# Design review: a minibinder against Tilletia Mediator subunit 31

Target, Mediator of RNA polymerase II transcription subunit 31: MSAPLPLPLPASSPTPPTPAEREANQTRFSTELEFVSALSSPAYLASLAQRGVLHDARFVRYLHYLAQHWRTPEYARFVRYPAGLTMLGYLLEEDFRGAVGAEGWEEMARNKMVGHWATWRTASSSS

Starting minibinder, 79 residues: MSEEEERVEAIKEYLEEGKGEEEILRILREIKRRGGSDEEIENVLFDAFPLLLLNGASAEQLYKALDRIDELPEEVENE

Predicted structure:
Amino acid sequence: MSAPLPLPLPASSPTPPTPAEREANQTRFSTELEFVSALSSPAYLASLAQRGVLHDARFVRYLHYLAQHWRTPEYARFVRYPAGLTMLGYLLEEDFRGAVGAEGWEEMARNKMVGHWATWRTASSSS
Amino acid sequence: MSEEEERVEAIKEYLEEGKGEEEILRILREIKRRGGSDEEIENVLFDAFPLLLLNGASAEQLYKALDRIDELPEEVENE
């Protein structure tokens, strides 16, 4: 019985992971977990928008990479606050990435959990 | 031999020591110069993003560095 690696290795790897590979995998796991957890903070999300990263295609691919692993039950169990995973899912949508950068979004999200951003967007457009 | 894994580990070590964007660019340019794939470059970026962003690095500086990644290096530090 062996402990599973925190993150999957490439399926085409024919050899067992070396000690260095295991250590690197554990470091990546811890770093990604911290980042995903930070997404639960409206202030942090707004800061990402202010840094301009949310519109870079390379970073958007990174968000999809994170979602492929961290939103599964196997990895989600390590996330202390599920709001980070909810935000990660919303960040996959271009409209949400644009909304995070809008003035007033942080205050709205802080006052009410972002789980209703779709309602906020619909109300803005349908009135 | 896992050259890619050595590079990833070196990046993480440098980022954890606060060495920042210029070391990322050096590694990415080396991969590109030797004909490495876009996937190799992406793996380096995936290791760098959370460390830079959690440490308050400016995404604009990261973007400026990434936009320069296609430029030919002025010098190569090989023996």

The site was a mostly helical surface where the target's F35, L48, V53, F59, Y62 and Y65 formed a hydrophobic patch, bordered by R28, R51, R58 and R61. The starting binder covered it with F46, F49, P50, L53 and L54 from helix 3 and Y63 and L66 from helix 4, while its E42, D47 and D67 paired with target arginines. All structures and outcomes were computed rather than measured, with each effect judged by comparing predicted interfaces.

## 1. E16D, L53V, A57E and L66D

With E16D, L53V, A57E and L66D together, predicted affinity was lower, and the starting design remained the running best. Binder L53 had rested against target F35, L48 and F59, and binder L66 against target R58. Binder A57 only grazed target R51, and E16 had no steady partner. The variant could not be placed reliably. Shortening one leucine and charging the other probably cost hydrophobic contact, though neither change was isolated.

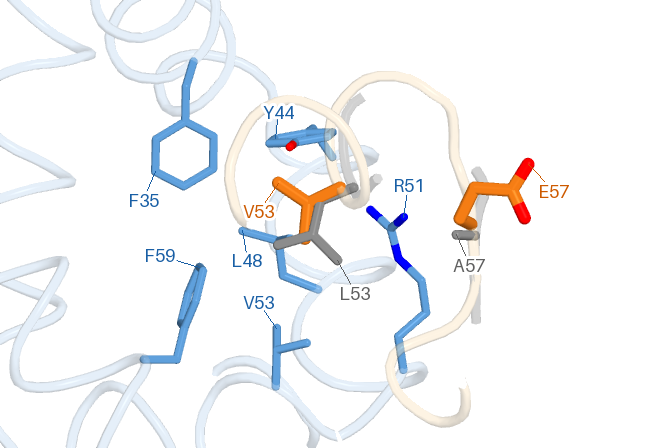
L53V and A57E near target F35, L48, R51 and F59, with old side chains gray, new ones orange and target residues blue. Here and below, any dashes link polar atoms that lie close in one sampled model; the text goes by what most predictions agree on, which may be fewer bonds.

## 2. Y63I

Y63I raised predicted affinity and was carried forward. On binder helix 4, isoleucine met the same target residues as tyrosine had, V53 and D56. A wholly nonpolar side chain may have suited the valine better, but the unchanged contacts left the reason open.

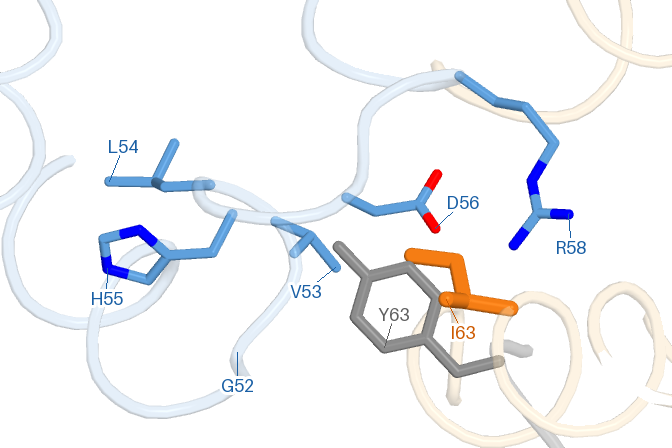
Y63I beside target G52, V53, D56 and R58.

## 3. E5Y, E42Q, F49L and L53V

The variant combining E5Y, E42Q, F49L and L53V had much lower predicted affinity and was dropped. Binder E5 had lain against target A20 and A24, and binder E42 had formed a salt bridge with target R61. The binder's F49 and L53 had together covered target F35, F59 and Y62. No dependable pose emerged, so thinner packing on these aromatics is only a plausible cause.

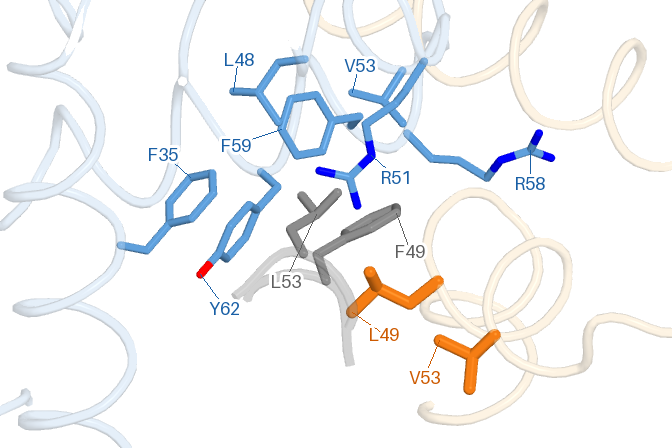
L53V and F49L laid onto the earlier pose, among target F35, L48, F59 and Y62.

## 4. N43H, A59G and D70E

Predicted affinity was higher with N43H, A59G and D70E, and all three were kept. Binder D70 had lacked a steady partner, whereas the longer glutamate formed a salt bridge with target R58. Binder H43 made no lasting contact, and G59 only brushed the target. Elsewhere, binder V8, K12 and E60 gained contacts with target A24, E23 and R51, respectively. The glutamate's reach may have helped, but the credit belongs to the group.

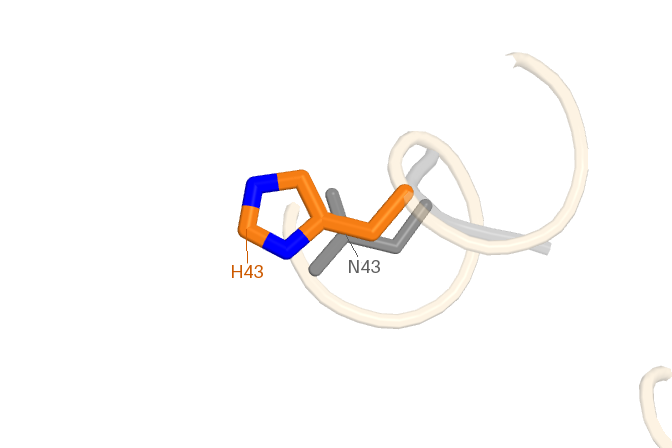
N43H, with no target residue near enough to be drawn.

## 5. P50T

P50T alone made predicted affinity much lower, leaving the running best unchanged. The proline in binder helix 3 had sat against target T31, F35 and Y62. Threonine touched target T31 and E32 and hydrogen-bonded to Y62, but left F35. The binder shifted, its L45 losing target R58 and its L53 losing target R51 and V53. The new hydrogen bond apparently did not repay these losses.

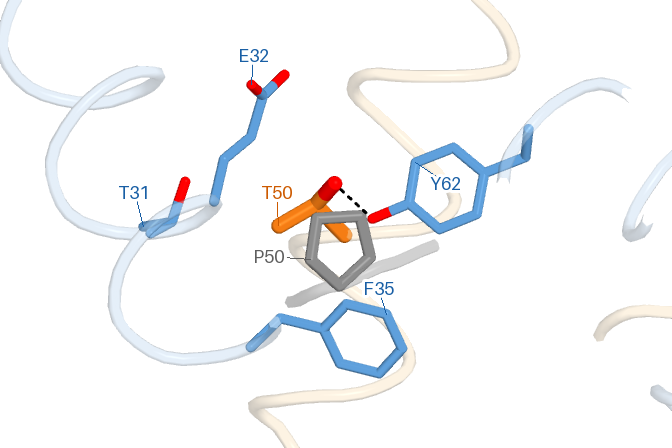
P50T among target T31, E32, F35 and Y62.

## 6. E4Y, E60D, I63F and V76I

E4Y, E60D, I63F and V76I gave higher predicted affinity and a new running best. On binder helix 1, E4 had touched target E21, while tyrosine spread across target A24, T27 and R28. Binder F63 kept the contacts with target V53 and D56 and added a backbone hydrogen bond to R58. Binder D60 retained a backbone bond to target R51, now joined by one from binder G59, and I76 had no steady partner. The two new rings are the likeliest contributors, although their effects were not separated.

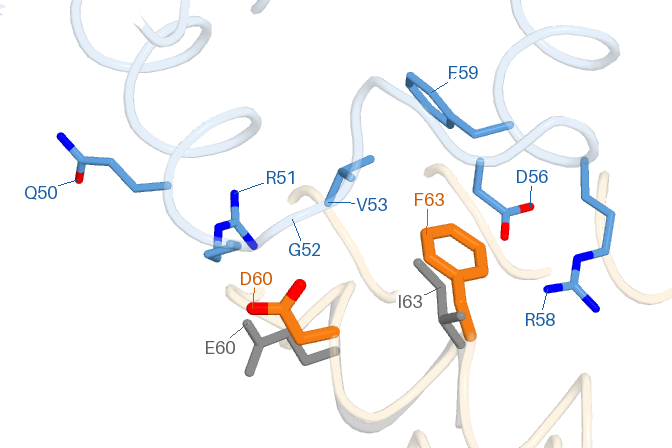
I63F and E60D near target R51, V53, D56 and R58.

## 7. E40Q, F46L and L53F

Predicted affinity fell sharply with E40Q, F46L and L53F, so none was retained. Binder L46 still touched target Y62 and Y65 but no longer R61. Binder F53 kept the leucine's partners, and position 40 stayed out of the interface. The pose moved, separating binder E42 from target R61 and binder F49 from target F59. Redistributing bulk along helix 3 may have spoiled its fit.

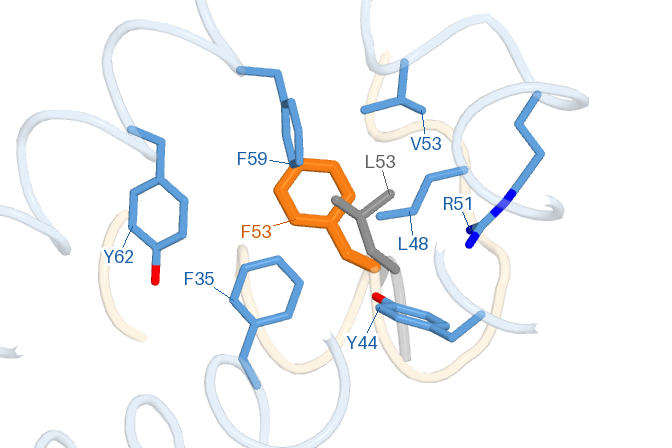
L53F among target F35, Y44, V53 and F59.

## 8. F46Y and P50T

The pair F46Y and P50T produced higher predicted affinity and entered the running best. Binder Y46 lay against target Y62 and Y65. Binder T50 again hydrogen-bonded to target Y62, but this time stayed in touch with F35. In the shifted pose, binder E5, E42 and H43 gained packing on target T27, Y65 and R28, respectively, while binder E42 and D47 lost their salt bridges.

Since P50T alone had been strongly unfavorable in variant 5, its effect appears to depend on context. Either F46Y or the mutations from variant 6 could have accommodated it.

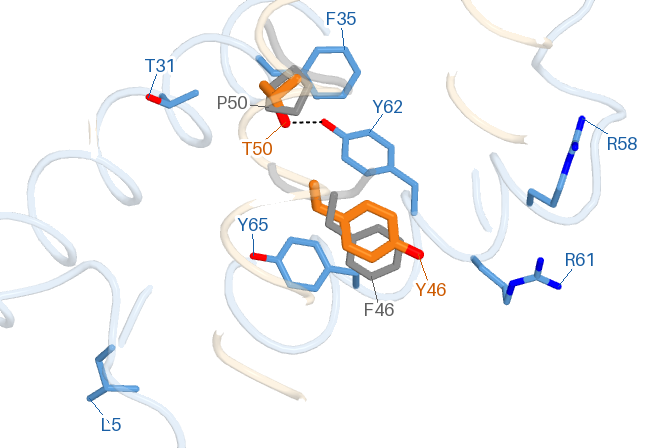
F46Y and P50T near target T31, F35, Y62 and Y65.

## 9. G20L

G20L led to much lower predicted affinity and was discarded. Neither residue in this binder loop made steady target contact, yet the pose changed. Binder Y4 and E5 lost their packing around target A24 and T27, although binder D47 regained its salt bridge to target R28. Glycine allows backbone angles that leucine disfavors, so the loop may have needed it to position helix 1.

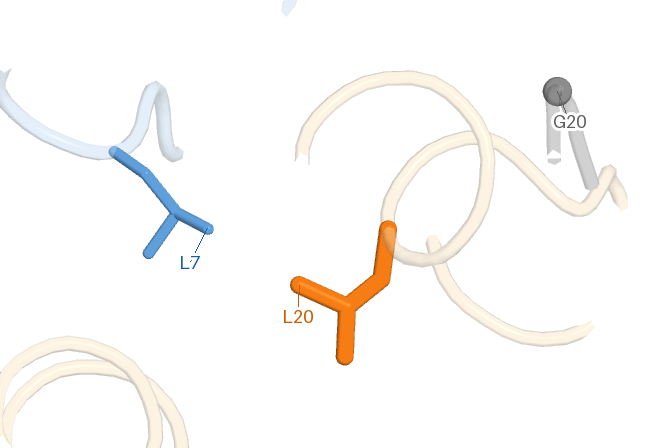
G20L near target L7, with the old binder laid onto the new pose.

## 10. D38E

Predicted affinity was essentially unchanged by D38E, which was not adopted. This position on binder helix 3 had no steady target contact with either acid, so the extra methylene presumably had little to affect.

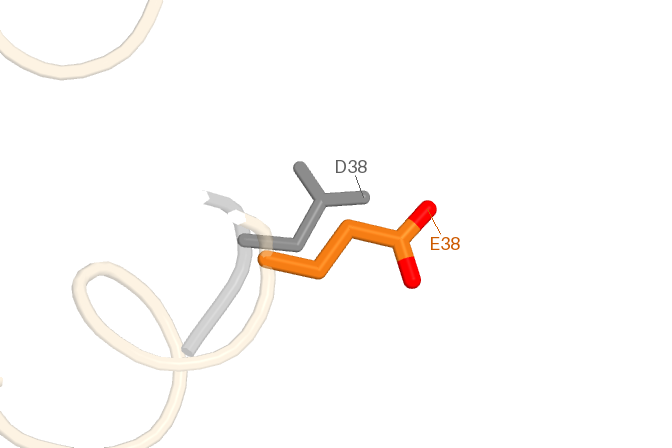
D38E, with no target residue close enough to show.

## 11. Y4N, E39I, L54R and E70D

Together, Y4N, E39I, L54R and E70D left predicted affinity far lower, and the running best stood. Binder N4 touched target E23 in place of A24 and T27. Binder L54 had packed against target E34 and F35, whereas arginine only skimmed E34, A38 and Y44. Binder D70 kept a salt bridge to target R61 but lost the one to R58, and binder I39 picked up target P10. Any of the three losses could have contributed.

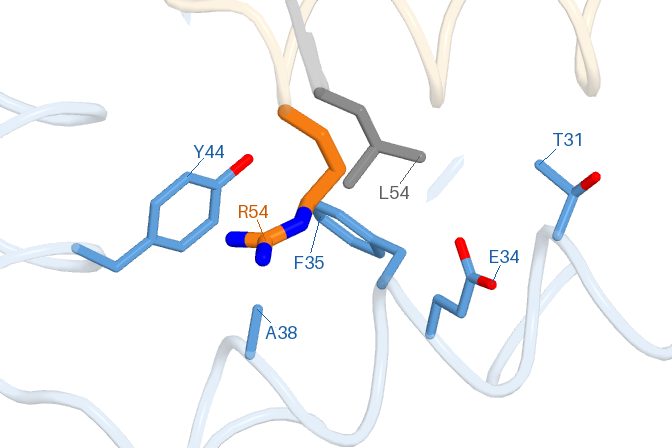
L54R beside target E34, F35, A38 and Y44.

## 12. F63R and E70R

F63R with E70R lowered predicted affinity greatly, and both were set aside. Binder F63 had covered target G52, V53 and D56, where arginine made only glancing contact. Reversing the charge at binder position 70 removed the salt bridges to target R58 and R61. Both mutations brought positive charge toward an arginine-rich surface, which probably compounded the lost packing.

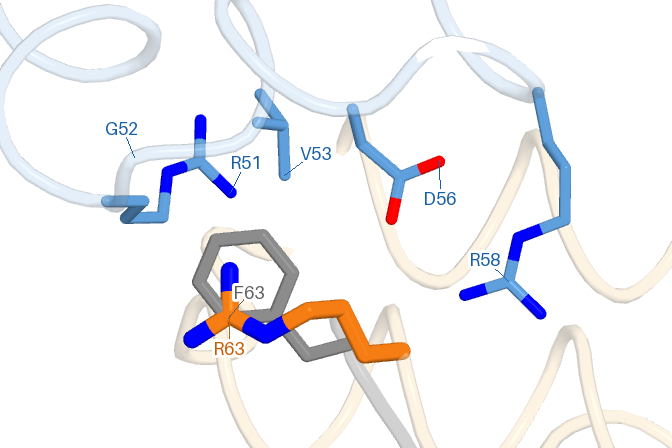
F63R near target R51, G52, V53, D56 and R58.

## 13. L66E

Much lower predicted affinity followed L66E, so leucine stayed. It had packed from binder helix 4 against target R58 and F59, and the variant had no reliable pose. Despite the nearby arginine, this position seems to need nonpolar contact, a reading that also fits the variant containing L66D.

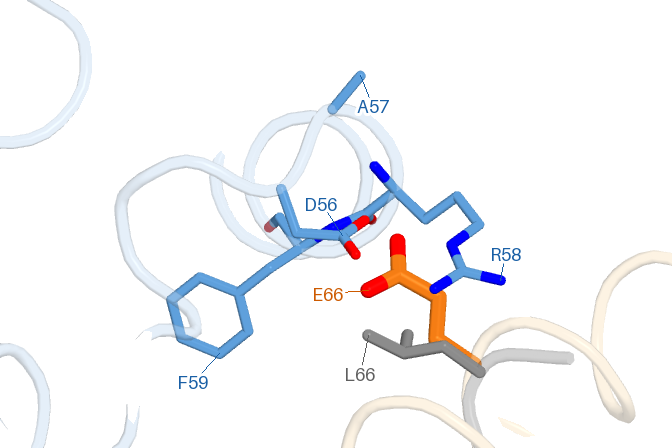
L66E laid onto the earlier pose, beside target D56, R58 and F59.

## 14. D47H

Predicted affinity rose with D47H, which joined the running best. The aspartate on binder helix 3 had touched target R28 but sat close to the like-charged E32. Histidine packed against target T27, R28 and T31 and hydrogen-bonded to T31. Relief of repulsion and a broader contact plausibly outweighed binder E42's lost packing on target Y65.

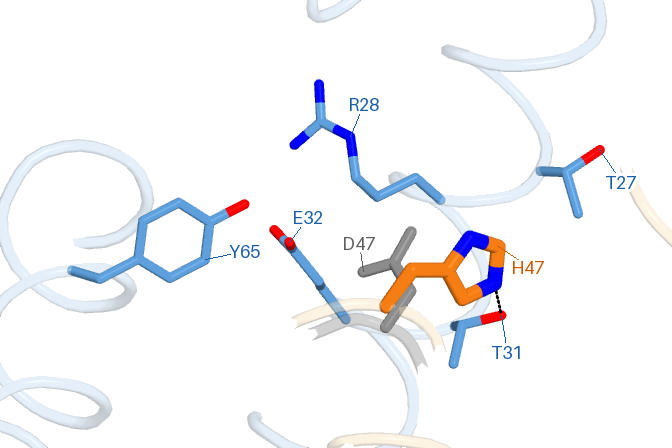
D47H among target T27, R28, T31 and E32.

## 15. S2R, H43T, H47Y and S58W

For S2R, H43T, H47Y and S58W, predicted affinity was much lower, and none was carried forward. Binder Y47 retained target T27 and R28 but lost both the packing and the hydrogen bond at T31. Binder T43 kept target R28 but not Y65, while binder positions 2 and 58 gave up faint contacts. Replacing the histidines is the likelier cause, though the four mutations were tested only together.

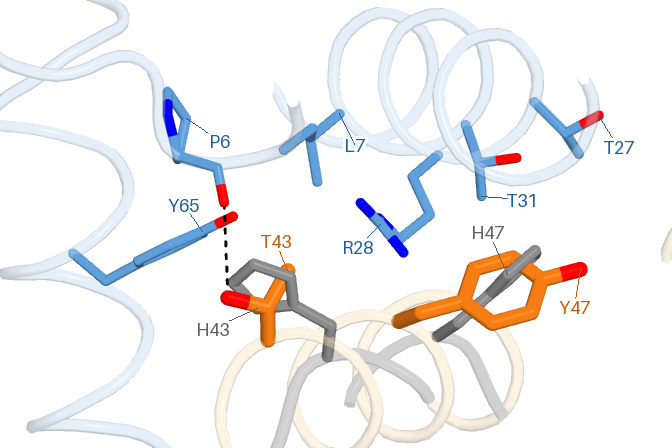
H47Y and H43T near target T27, R28, T31 and Y65.

## 16. E70D

E70D gave lower predicted affinity, and glutamate was retained. Binder E70 had packed against target R58 and formed salt bridges with both R58 and R61, whereas aspartate held only R61. With the charge unchanged, the result suggests that side-chain length mattered, consistent with D70E in variant 4.

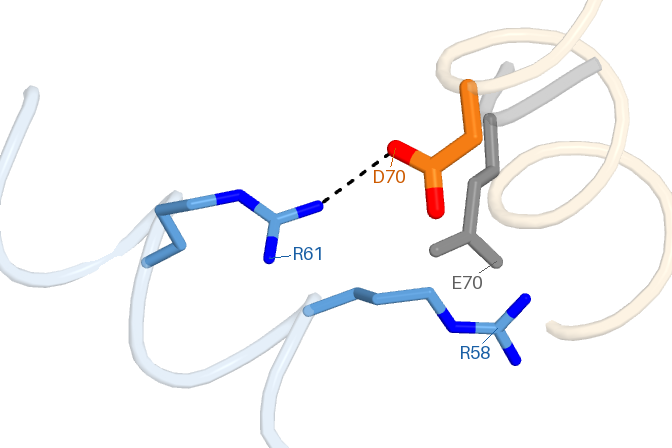
E70D beside target R58 and R61.

## 17. G20L, I27V and D38E

Predicted affinity dropped steeply with G20L, I27V and D38E, and the variant was rejected. The pose shifted, bringing binder V27 against L7 and L9 of the target's N-terminal segment, with binder L20 grazing L7 and E38 still unengaged. Despite other new contacts, binder Y4 lost target A24 and binder E5 lost target T27. Those losses echoed G20L alone, making it the main suspect.

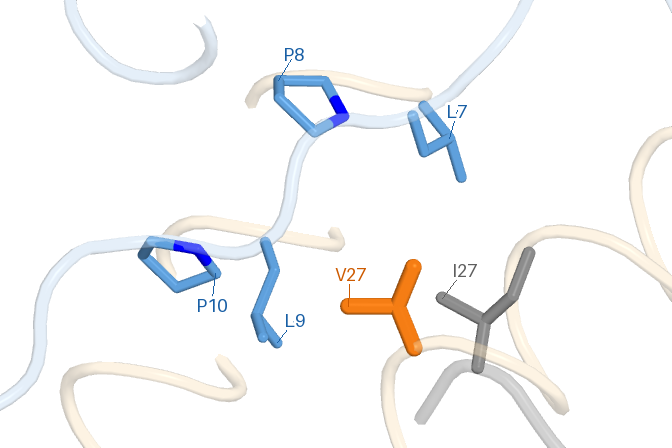
I27V near target L7, P8, L9 and P10, with the old binder laid onto the new pose.

## 18. L62R

L62R resulted in far lower predicted affinity and was not kept. The leucine on binder helix 4 had rested against target V53, and no trustworthy pose was found with arginine. A long, charged side chain probably suited that nonpolar contact poorly, especially with target R51 nearby.

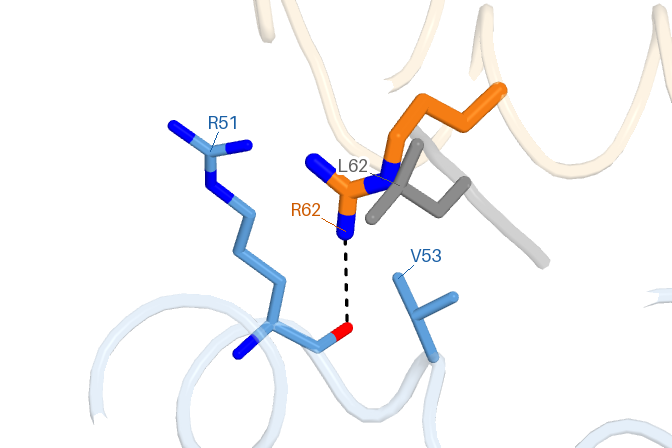
L62R beside target R51 and V53.

## 19. L51V, L53A and L62F

With L51V, L53A and L62F, predicted affinity was much lower, and the three leucines stayed. Binder L51 had touched target T31, binder L53 had covered target F35, F59 and Y62, and binder L62 had met target V53. The variant could not be positioned with confidence. Alanine would be expected to leave a gap against the aromatics, but the other mutations may also have mattered.

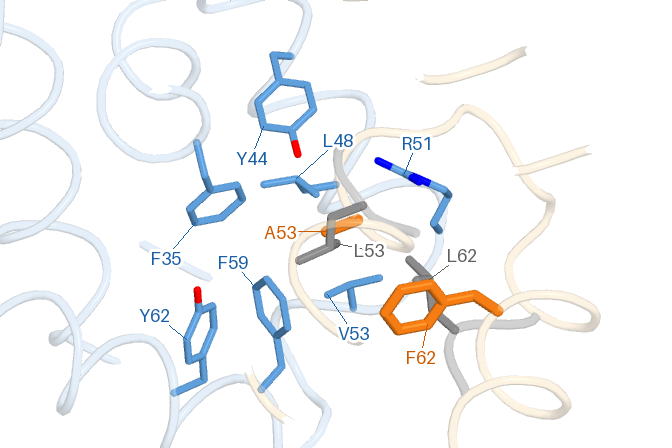
L53A and L62F among target F35, V53, F59 and Y62.

## The best design and what the target wants

The overall best design came from variant 14: MSEYEERVEAIKEYLEEGKGEEEILRILREIKRRGGSDEEIEHVLYHAFTLLLLNGASGDQLFKALDRIEELPEEIENE

It differed from the start by E4Y, N43H, F46Y, D47H, P50T, A59G, E60D, Y63F, D70E and V76I. Its predicted affinity was much higher than the starting design's, and its interface was modelled with confidence.

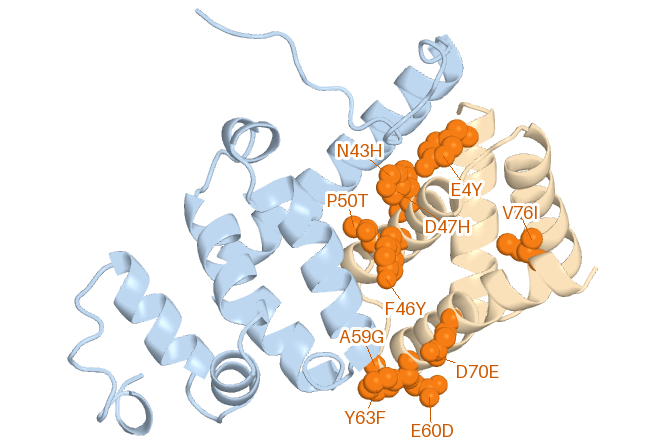
The final complex, with the target pale blue, the binder pale orange and side chains that differ from the start as orange spheres.

The predictions favored a hydrophobic center, with binder F49, L53, L54 and L66 covering target F35, F59 and Y62, and binder L62 and F63 against target V53. Beside it, they favored histidine at binder position 47, hydrogen-bonded to target T31, and a glutamate at 70 long enough to reach target R58 and R61, with binder D67 also pairing with R58. Binder Y4, H43, Y46 and T50 extended the interface, but each arrived with other mutations, and T50 was strongly unfavorable when tried alone.

The predictions argued against charged replacements for the nonpolar residues, most directly at binder positions 62 and 66 and, within combinations, at 54 and 63. They also disfavored shortening binder E70 and putting leucine in place of the loop residue G20. Every variant that resized binder L53 had lower predicted affinity, always alongside other mutations, so leucine remained the best-supported choice against the target's aromatic patch.